Substitutions in a nanobody designed against a bacterial CopG domain protein

The target is a bacterial protein containing a ribbon-helix-helix CopG domain, and the sequence used may be just one domain of it. The site is a mostly helical surface, bordered by loops and a strand, where acidic side chains lie among hydrophobic ones. Every structure and binding effect described here is computed, so however plausible, it remains a prediction that has not been measured.

Target sequence: MPSRHLSVRIADATFRRLQQRSEALGQPRSRLAERFLDEGLRMEEHPGIVFRPGPAGRRPAIVNGPDVWEVIGVFRELDASGEEAIGETAELTGLDGRQVRAAVRYYADFRREIDEWIERARAEADRAEQDFKRRQTVLA

Starting nanobody sequence: QVQLQESGGGLVQPGGSLRLSCAASGSIFSKLHFGWYRQPPGKQREWVATILKSGSPYYADSVKGRFAISRDNAKNTVYLQMNDLKPEDTAVYYCNAYRRGRESWGQGTQVTVSS

The predicted pose of the binder on its target:
């Protein structure tokens, strides 16, 4: 895995905030700094996308909306394409077209990452459905 | 046109569970995508969950891990299992069916979460 060394001087207050965050999350400062840089650059390139924590890990999401993998999961399953698919996706996810386009543009840049999220989520959803059916059989 | 009828709403205490049902009439059930939406008192309708014709489910962030959407093609019924209910889940819940840009809505069922 190629990597490069980066050395920067930052304000003492910013360093303290990074250190406090590192202690709170139990993550090394260098790993956290790299994450902030990567996410910051992605958000600059993809307006309307933010990153947030979740049980399965940090993930890109529509600001005040669903995760990108959820939007793309719907988008990929539609028979329509282009603008029609964007419109149908927006209706099925409670978004507007601008938000769906932001997710699609992000997906174009990070296709493998989002595909992996979708596959993981599909496996988890299958398990949850099986658990639901088992519980309904017992409670019936 | 498909007709939708929700049922299963009611009054429940925080932490409780309810199961909503959406019965669909018509022969095209298997070709439809379904969703649940809710309208809290004094607020705009918001998306809760979607289940595609393939059975793939999707959820709003506020309900993940607590709600489960499912469909039974043999019974022409969509379900929303709601667990660990909170006061902010109080709303009229609507079932929606979607195909090729056409939507059908049910009349809604009231869910009230209150101690």
């Amino acid at each position: 895995m190629p990597s490069r060394h980066l050395s920067v001087r930052i304000a003492d207050a910013t360093f303290r905030r990074l250190q406090q965050r590192s202690e709170a999350l139990g993550q090394p400062r260098s790993r956290l700094a790299e994450r902030f840089l990567d996410e910051g650059l992605r958000m600059e390139e993809h307006p309307g996308i933010v990153f947030r924590p979740g049980p399965a890990g940090r993930r890109p999401a529509i600001v005040n909306g669903p995760d990108v993998w959820e939007v793309i999961g719907v988008f990929r399953e539609l028979d329509a394409s282009g603008e029609e698919a964007i419109g149908e996706t927006a209706e099925l996810t409670g978004l507007d077209g601008r938000q769906v386009r932001a997710a699609v543009r992000y997906y174009a840049d990070f296709r493998r990452e989002i595909d992996e999220w979708i596959e993981r989520a599909r496996a988890e959803a299958d398990r949850a459905e099986q658990d639901f059916k088992r519980r309904q059989t017992v409670l019936a | 046109q498909v007709q939708l009828q929700e049922s299963g709403g009611g009054l429940v205490q925080p932490g409780g569970s309810l199961r909503l049902s959406c019965a669909a009439s018509g022969s095209i059930f298997s070709k439809l995508h379904f969703g649940w939406y809710r309208q809290p008192p004094g607020k705009q309708r918001e998306w809760v969950a979607t289940i595609l014709k393939s059975g793939s489910p999707y959820y709003a962030d506020s309900v993940k891990g607590r709600f489960a959407i499912s469909r039974d093609n043999a019974k022409n019924t969509v379900y929303l299992q709601m667990n660990d209910l909170k006061p902010e889940d109080t709303a009229v819940y609507y079932c929606n069916a979607y195909r090729r840009g056409r939507e059908s809505w049910g009349q809604g069922t009231q869910v009230t979460v209150s101690s």

Residues are numbered sequentially along each chain, with no antibody numbering scheme. In the starting model, the nanobody's CDR2 loop lies against target Glu70, Gly73, Val74, Glu77 and Asp79, while residues from CDR1, CDR3 and the framework gather around target Glu91 and Leu92. Every substitution is in the nanobody, and each variant is compared with the parent sequence, meaning the best design up to that point.

1. Hypothetically, would p.Tyr59Asn make this nanobody worse at binding the target, or better? Prediction: neither. Binder Tyr59, in CDR2, only grazes target Glu70, and the smaller Asn makes no lasting contact with the target. The aromatic ring probably contributes little to the interface, so removing it costs little and gains nothing. The parent sequence stays as it is.

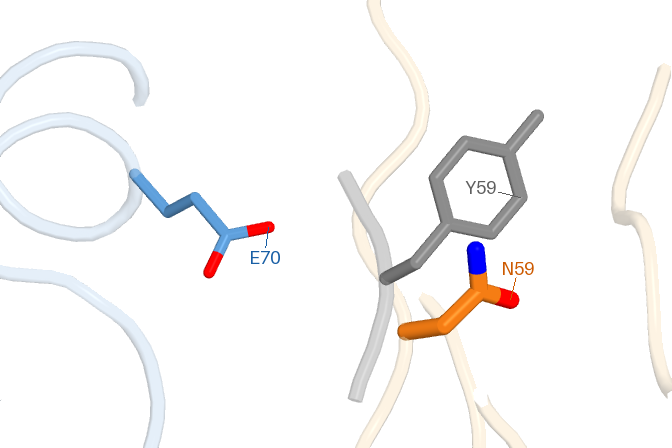
The p.Tyr59Asn substitution beside target Glu70, with the old side chain in gray, the new one in orange and target residues in blue. Only one of the repeated predictions is pictured each time, with dashes for its possible hydrogen bonds; the discussion ignores those that don't recur across predictions.

2. Does the p.Pro57Ile variant represent an improvement in binding? Prediction: no, a regression. Binder Pro57, in CDR2, has no persistent target contact, and the Ile variant cannot be placed on the target with confidence, so contacts do not explain the result. Proline restricts the backbone, and here it may help position its neighbours Ser56 and Tyr58, both of which touch the target. Pro57 is retained.

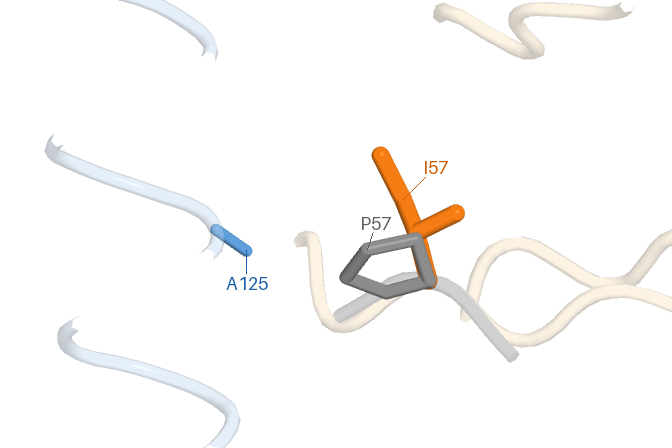
The p.Pro57Ile substitution, shown with target Ala125.

3. Would the p.His33Tyr variant outcompete the parent sequence for the target? Prediction: no, plausibly it would lose. Binder His33, in CDR1, rests against target Leu92, whereas the Tyr variant has no reliable bound arrangement. Tyrosine is also aromatic, but it is longer, and the space beside Leu92 may not accommodate the larger ring and its hydroxyl. His33 stays.

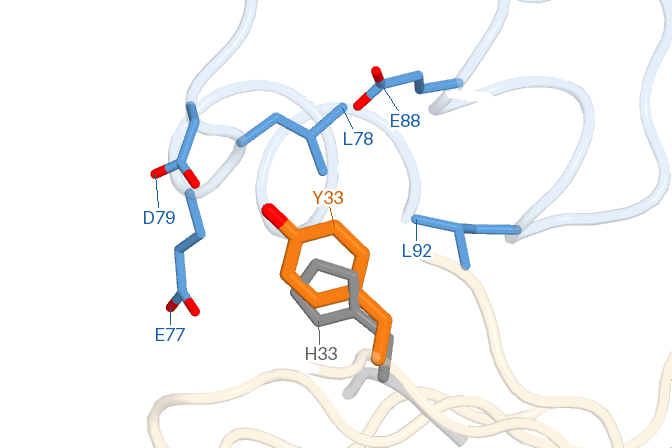
The p.His33Tyr substitution among target Glu77, Leu78, Asp79, Glu88 and Leu92.

4. Would p.Leu52Phe be a gain or a loss for binding? Prediction: a loss. Binder Leu52, in CDR2, lies against target Val74 and Glu77. With Phe, the model no longer settles on a convincing complex. Both side chains are hydrophobic, which suggests that shape matters here: a broad, flat ring may fit poorly where the branched leucine sits comfortably. The substitution is dropped.

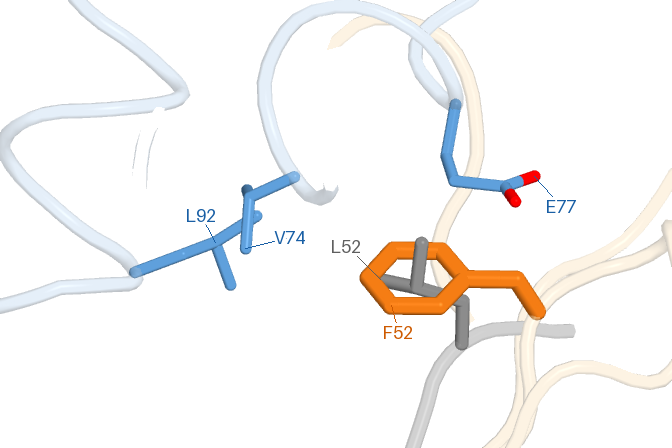
The p.Leu52Phe substitution near target Val74, Glu77 and Leu92.

5. How would you characterise the binding outcome of p.Tyr58Lys? Prediction: impaired binding. Binder Tyr58, in CDR2, covers target Glu70, Gly73 and Val74 and hydrogen bonds to the Gly73 backbone. The placement of the Lys variant is uncertain. A positive charge might seem suited to this acidic helix, but glycine leaves a flat patch that a ring can cover, and a thin, flexible lysine probably cannot replace that packing. Tyr58 is kept.

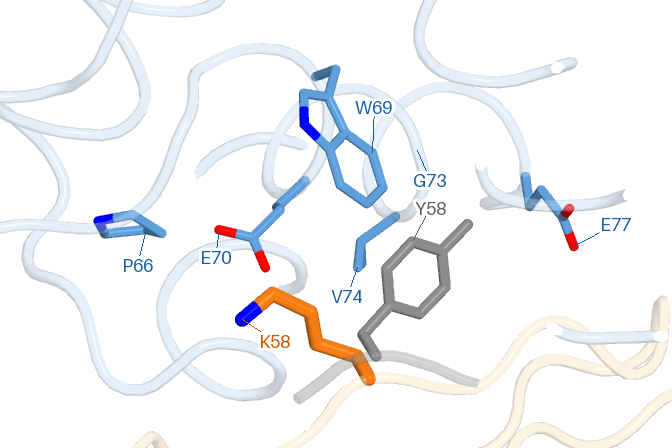
The p.Tyr58Lys substitution alongside target Glu70, Gly73, Val74 and Glu77.

6. Should I expect p.Ser56Gly to boost binding? Prediction: no, expect a decline. Binder Ser56, in CDR2, hydrogen bonds to target Glu77, and the Gly variant yields no trustworthy model of the complex. Glycine has no side chain to donate that bond and also loosens the backbone, either of which could account for the decline. The parent sequence is unchanged.

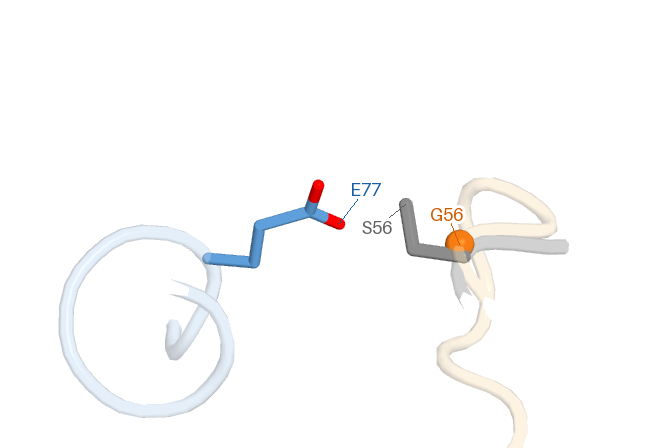
The p.Ser56Gly substitution next to target Glu77.

7. Hypothetically, would p.Tyr98Leu make binding worse or better? Prediction: better. Binder Tyr98, in CDR3, packs against target Glu88, Glu91 and Leu92 and hydrogen bonds to Glu91. Leu keeps the contacts with Glu88 and Leu92 but gives up the hydrogen bond. A compact aliphatic side chain may sit more snugly against Leu92, and an exposed hydrogen bond can be worth little when water competes for it. This variant becomes the parent sequence.

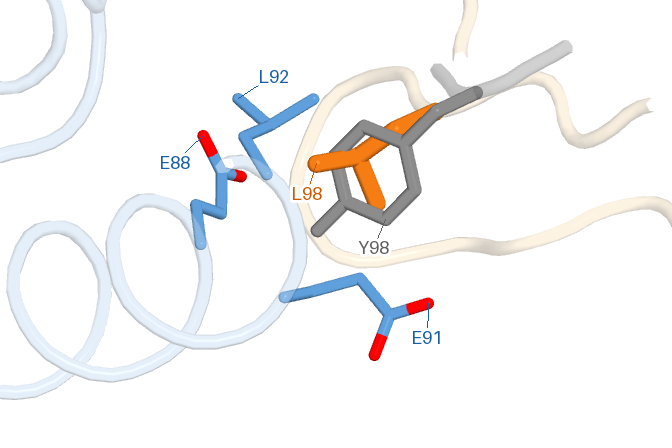
The p.Tyr98Leu substitution with target Glu88, Glu91 and Leu92.

8. Is the p.Thr50Trp variant an improvement in binding? Prediction: no, a large regression. Binder Thr50, in CDR2, both touches target Leu92 and hydrogen bonds to its backbone. With Trp, no dependable binding mode emerges. The small threonine evidently sits close to the target's main chain, so the bulky indole would probably crowd Leu92 while also removing the hydroxyl. Thr50 remains.

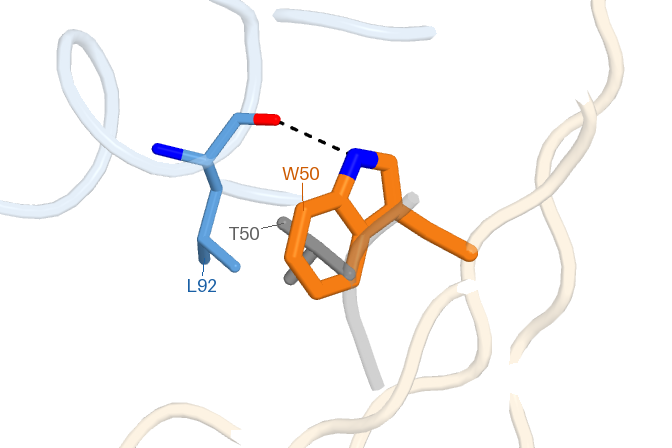
The p.Thr50Trp substitution beside target Leu92.

9. Would the p.Ser56Asn variant outcompete the parent sequence? Prediction: plausibly not; they look evenly matched. Binder Asn56 hydrogen bonds to target Glu77, just as Ser56 does. Taken with the glycine result, this suggests that the position needs a small, neutral hydrogen-bond donor, and that an amide serves about as well as a hydroxyl. With no clear advantage for Asn, Ser56 stays.

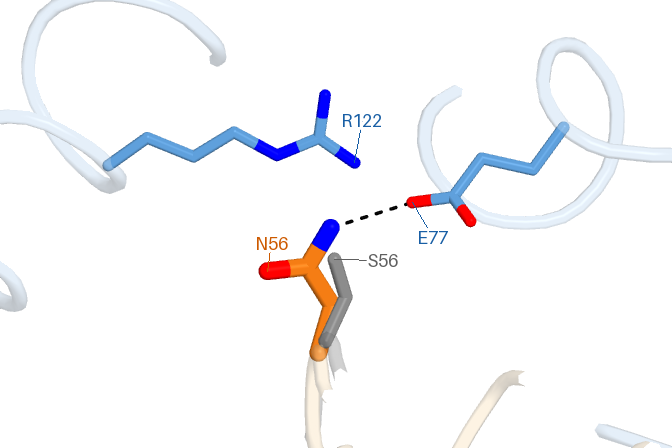
The p.Ser56Asn substitution, shown with target Glu77 and Arg122.

10. Is p.Tyr58Asn a gain or a loss for binding? Prediction: a heavy loss. In the current parent sequence, binder Tyr58 still packs against target Glu70, Gly73 and Val74, although its hydrogen bond to Gly73 is no longer seen. The Asn variant finds no well-defined position on the target. Asparagine can form hydrogen bonds but, like lysine, lacks a broad ring, so surface coverage is probably what tyrosine provides. It is retained.

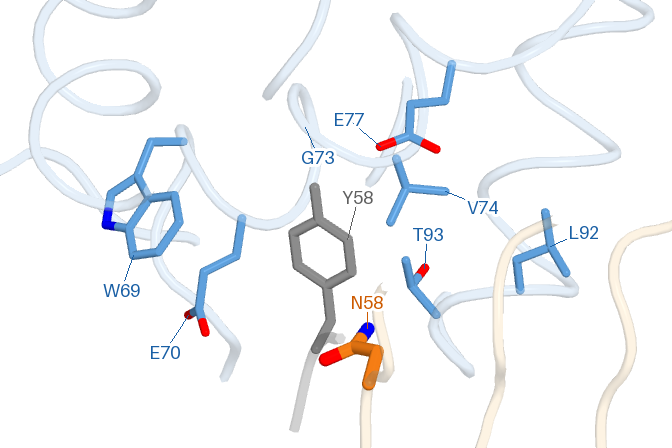
The p.Tyr58Asn substitution near target Trp69, Glu70, Gly73, Val74 and Glu77.

11. What is the binding outcome of p.Leu52His? Prediction: severely impaired binding. Binder Leu52 contacts target Val74 and Glu77, while the His variant gives no credible complex. Histidine is flat, like phenylalanine, and polar as well, so it may be a poor match for Val74 in both shape and chemistry. The parent sequence keeps Leu52.

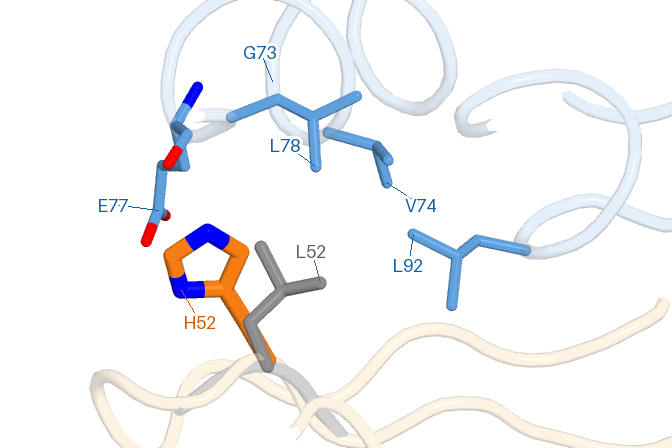
The p.Leu52His variant laid onto the earlier design's pose, with target Gly73, Val74, Glu77, Leu78 and Leu92.

12. Should I expect a boost in binding from p.Ser54Pro? Prediction: no, expect a steep decline. Binder Ser54, in CDR2, supplies another hydrogen bond to target Glu77. How the Pro variant would sit on the target is unresolved. Proline has neither a hydroxyl nor a backbone NH to donate, and its ring could distort the turn that presents Ser54 and Ser56 to the same glutamate. The substitution is not carried forward.

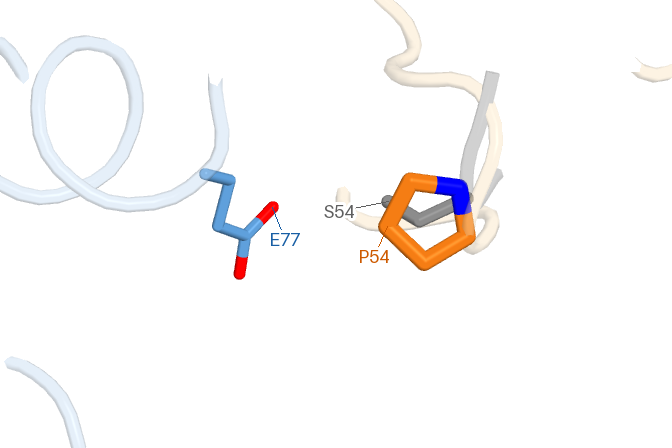
The p.Ser54Pro substitution next to target Glu77.

13. Hypothetically, would p.Ser56Glu leave the nanobody worse or better at binding? Prediction: much worse. Binder Ser56 donates a hydrogen bond to target Glu77, and with Glu the modelled docking becomes unreliable. A charged carboxylate cannot donate that bond and would likely repel Glu77. This fits the other variants here: Asn preserves the donor, Gly removes it, and Glu removes it while adding a like charge. Ser56 is kept.

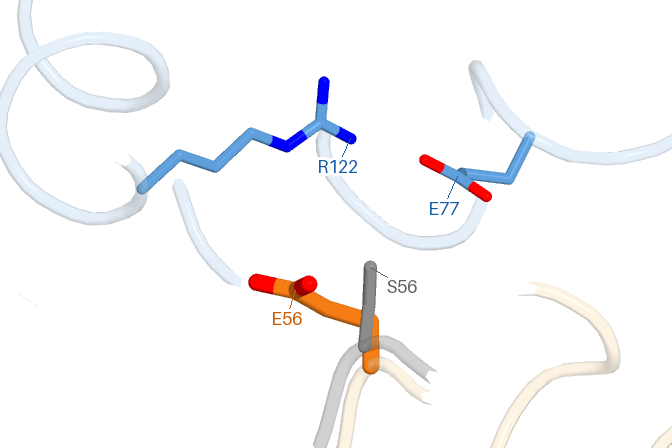
The p.Ser56Glu substitution with target Glu77 and Arg122.

14. Does the p.Ile28Asp variant improve binding to the target? Prediction: yes, an improvement. Neither Ile nor Asp at binder position 28, in CDR1, makes sustained contact with the target, so the contacts offer no explanation. A charged side chain may suit an exposed loop better than a hydrophobic one, or may alter the loop's shape, but this is conjecture. Asp28 joins Leu98 in the parent sequence.

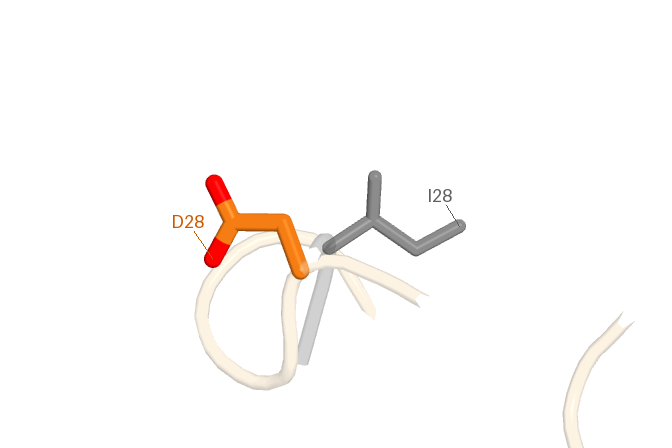
The p.Ile28Asp substitution, with no target residue close enough to be drawn.

15. Would the p.Glu103Thr variant win out over the parent sequence for the target? Prediction: yes, plausibly it would. Binder Glu103, in CDR3, presses against target Glu91, bringing two negative charges together. The shorter, neutral Thr only brushes Glu91. The gain probably comes from relieving repulsion, since no new interaction appears at this position. Thr103 is carried into the parent sequence.

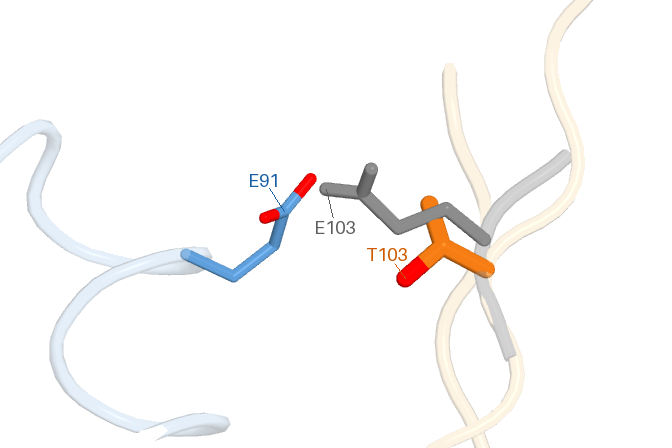
The p.Glu103Thr substitution beside target Glu91.

16. Would p.Leu52Arg count as a gain or a loss for binding? Prediction: a large loss. Binder Leu52 nestles against target Val74 and Glu77, and the Arg variant cannot be confidently docked. Arginine could in principle pair with Glu77, but it would put a long, charged side chain where leucine covers Val74. Together with Phe and His, this points to a need for a compact, aliphatic side chain. Leu52 stays.

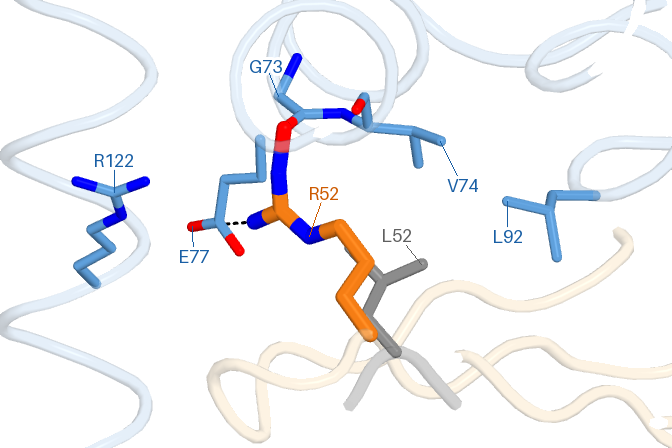
The p.Leu52Arg substitution among target Gly73, Val74, Glu77, Leu92 and Arg122.

The best design overall carries p.Ile28Asp, p.Tyr98Leu and p.Glu103Thr. It is predicted to bind far better than the starting nanobody, although its modelled interface is only moderately confident. In this model, binder Leu98 packs against target Glu88 and Glu91, the backbone of binder Gly101 hydrogen bonds to target Glu88, and binder His33 reaches target Leu78 as well as Leu92.

Final nanobody sequence: QVQLQESGGGLVQPGGSLRLSCAASGSDFSKLHFGWYRQPPGKQREWVATILKSGSPYYADSVKGRFAISRDNAKNTVYLQMNDLKPEDTAVYYCNALRRGRTSWGQGTQVTVSS

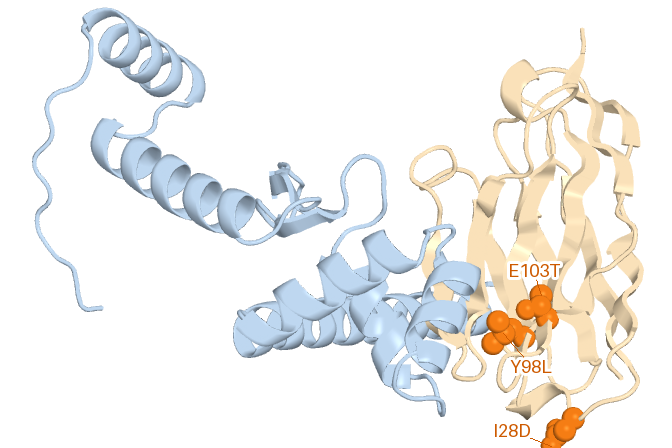
The whole final complex, with the target in pale blue, the nanobody in pale orange and the side chains that differ from the start as orange spheres.

For this target, the predictions favor close-fitting side chains on two neighbouring patches. On the helix bearing target Glu70, Val74 and Glu77, they favor an aliphatic leucine at binder position 52, a broad tyrosine ring at 58, and small, neutral hydrogen-bond donors facing Glu77: Ser at 54 and Ser or Asn at 56. Around target Glu88, Glu91 and Leu92, they favor His at binder position 33, a small hydroxyl-bearing Thr at 50, Leu over Tyr at 98 and a neutral Thr at 103. Away from direct contact, they prefer Pro57 and Asp28 in the binder, while position 59 tolerates Tyr or Asn.

The final model also relies on contacts that no variant tests. Binder Tyr37 and Trp47 hydrogen bond to the backbone of target Glu91 and Leu92, respectively, and binder Lys53, Asp61 and Lys64 form salt bridges with target Asp79, Arg52 and Glu70, in that order.

The predictions disfavor extra bulk at binder positions 33 and 50, rings or charge at 52, loss of the ring at 58, Pro at 54, Gly at 56, and acidic side chains facing target Glu77 or Glu91. Although the site is acidic, they also disfavor trading the packing residues at binder positions 52 and 58 for positive charges.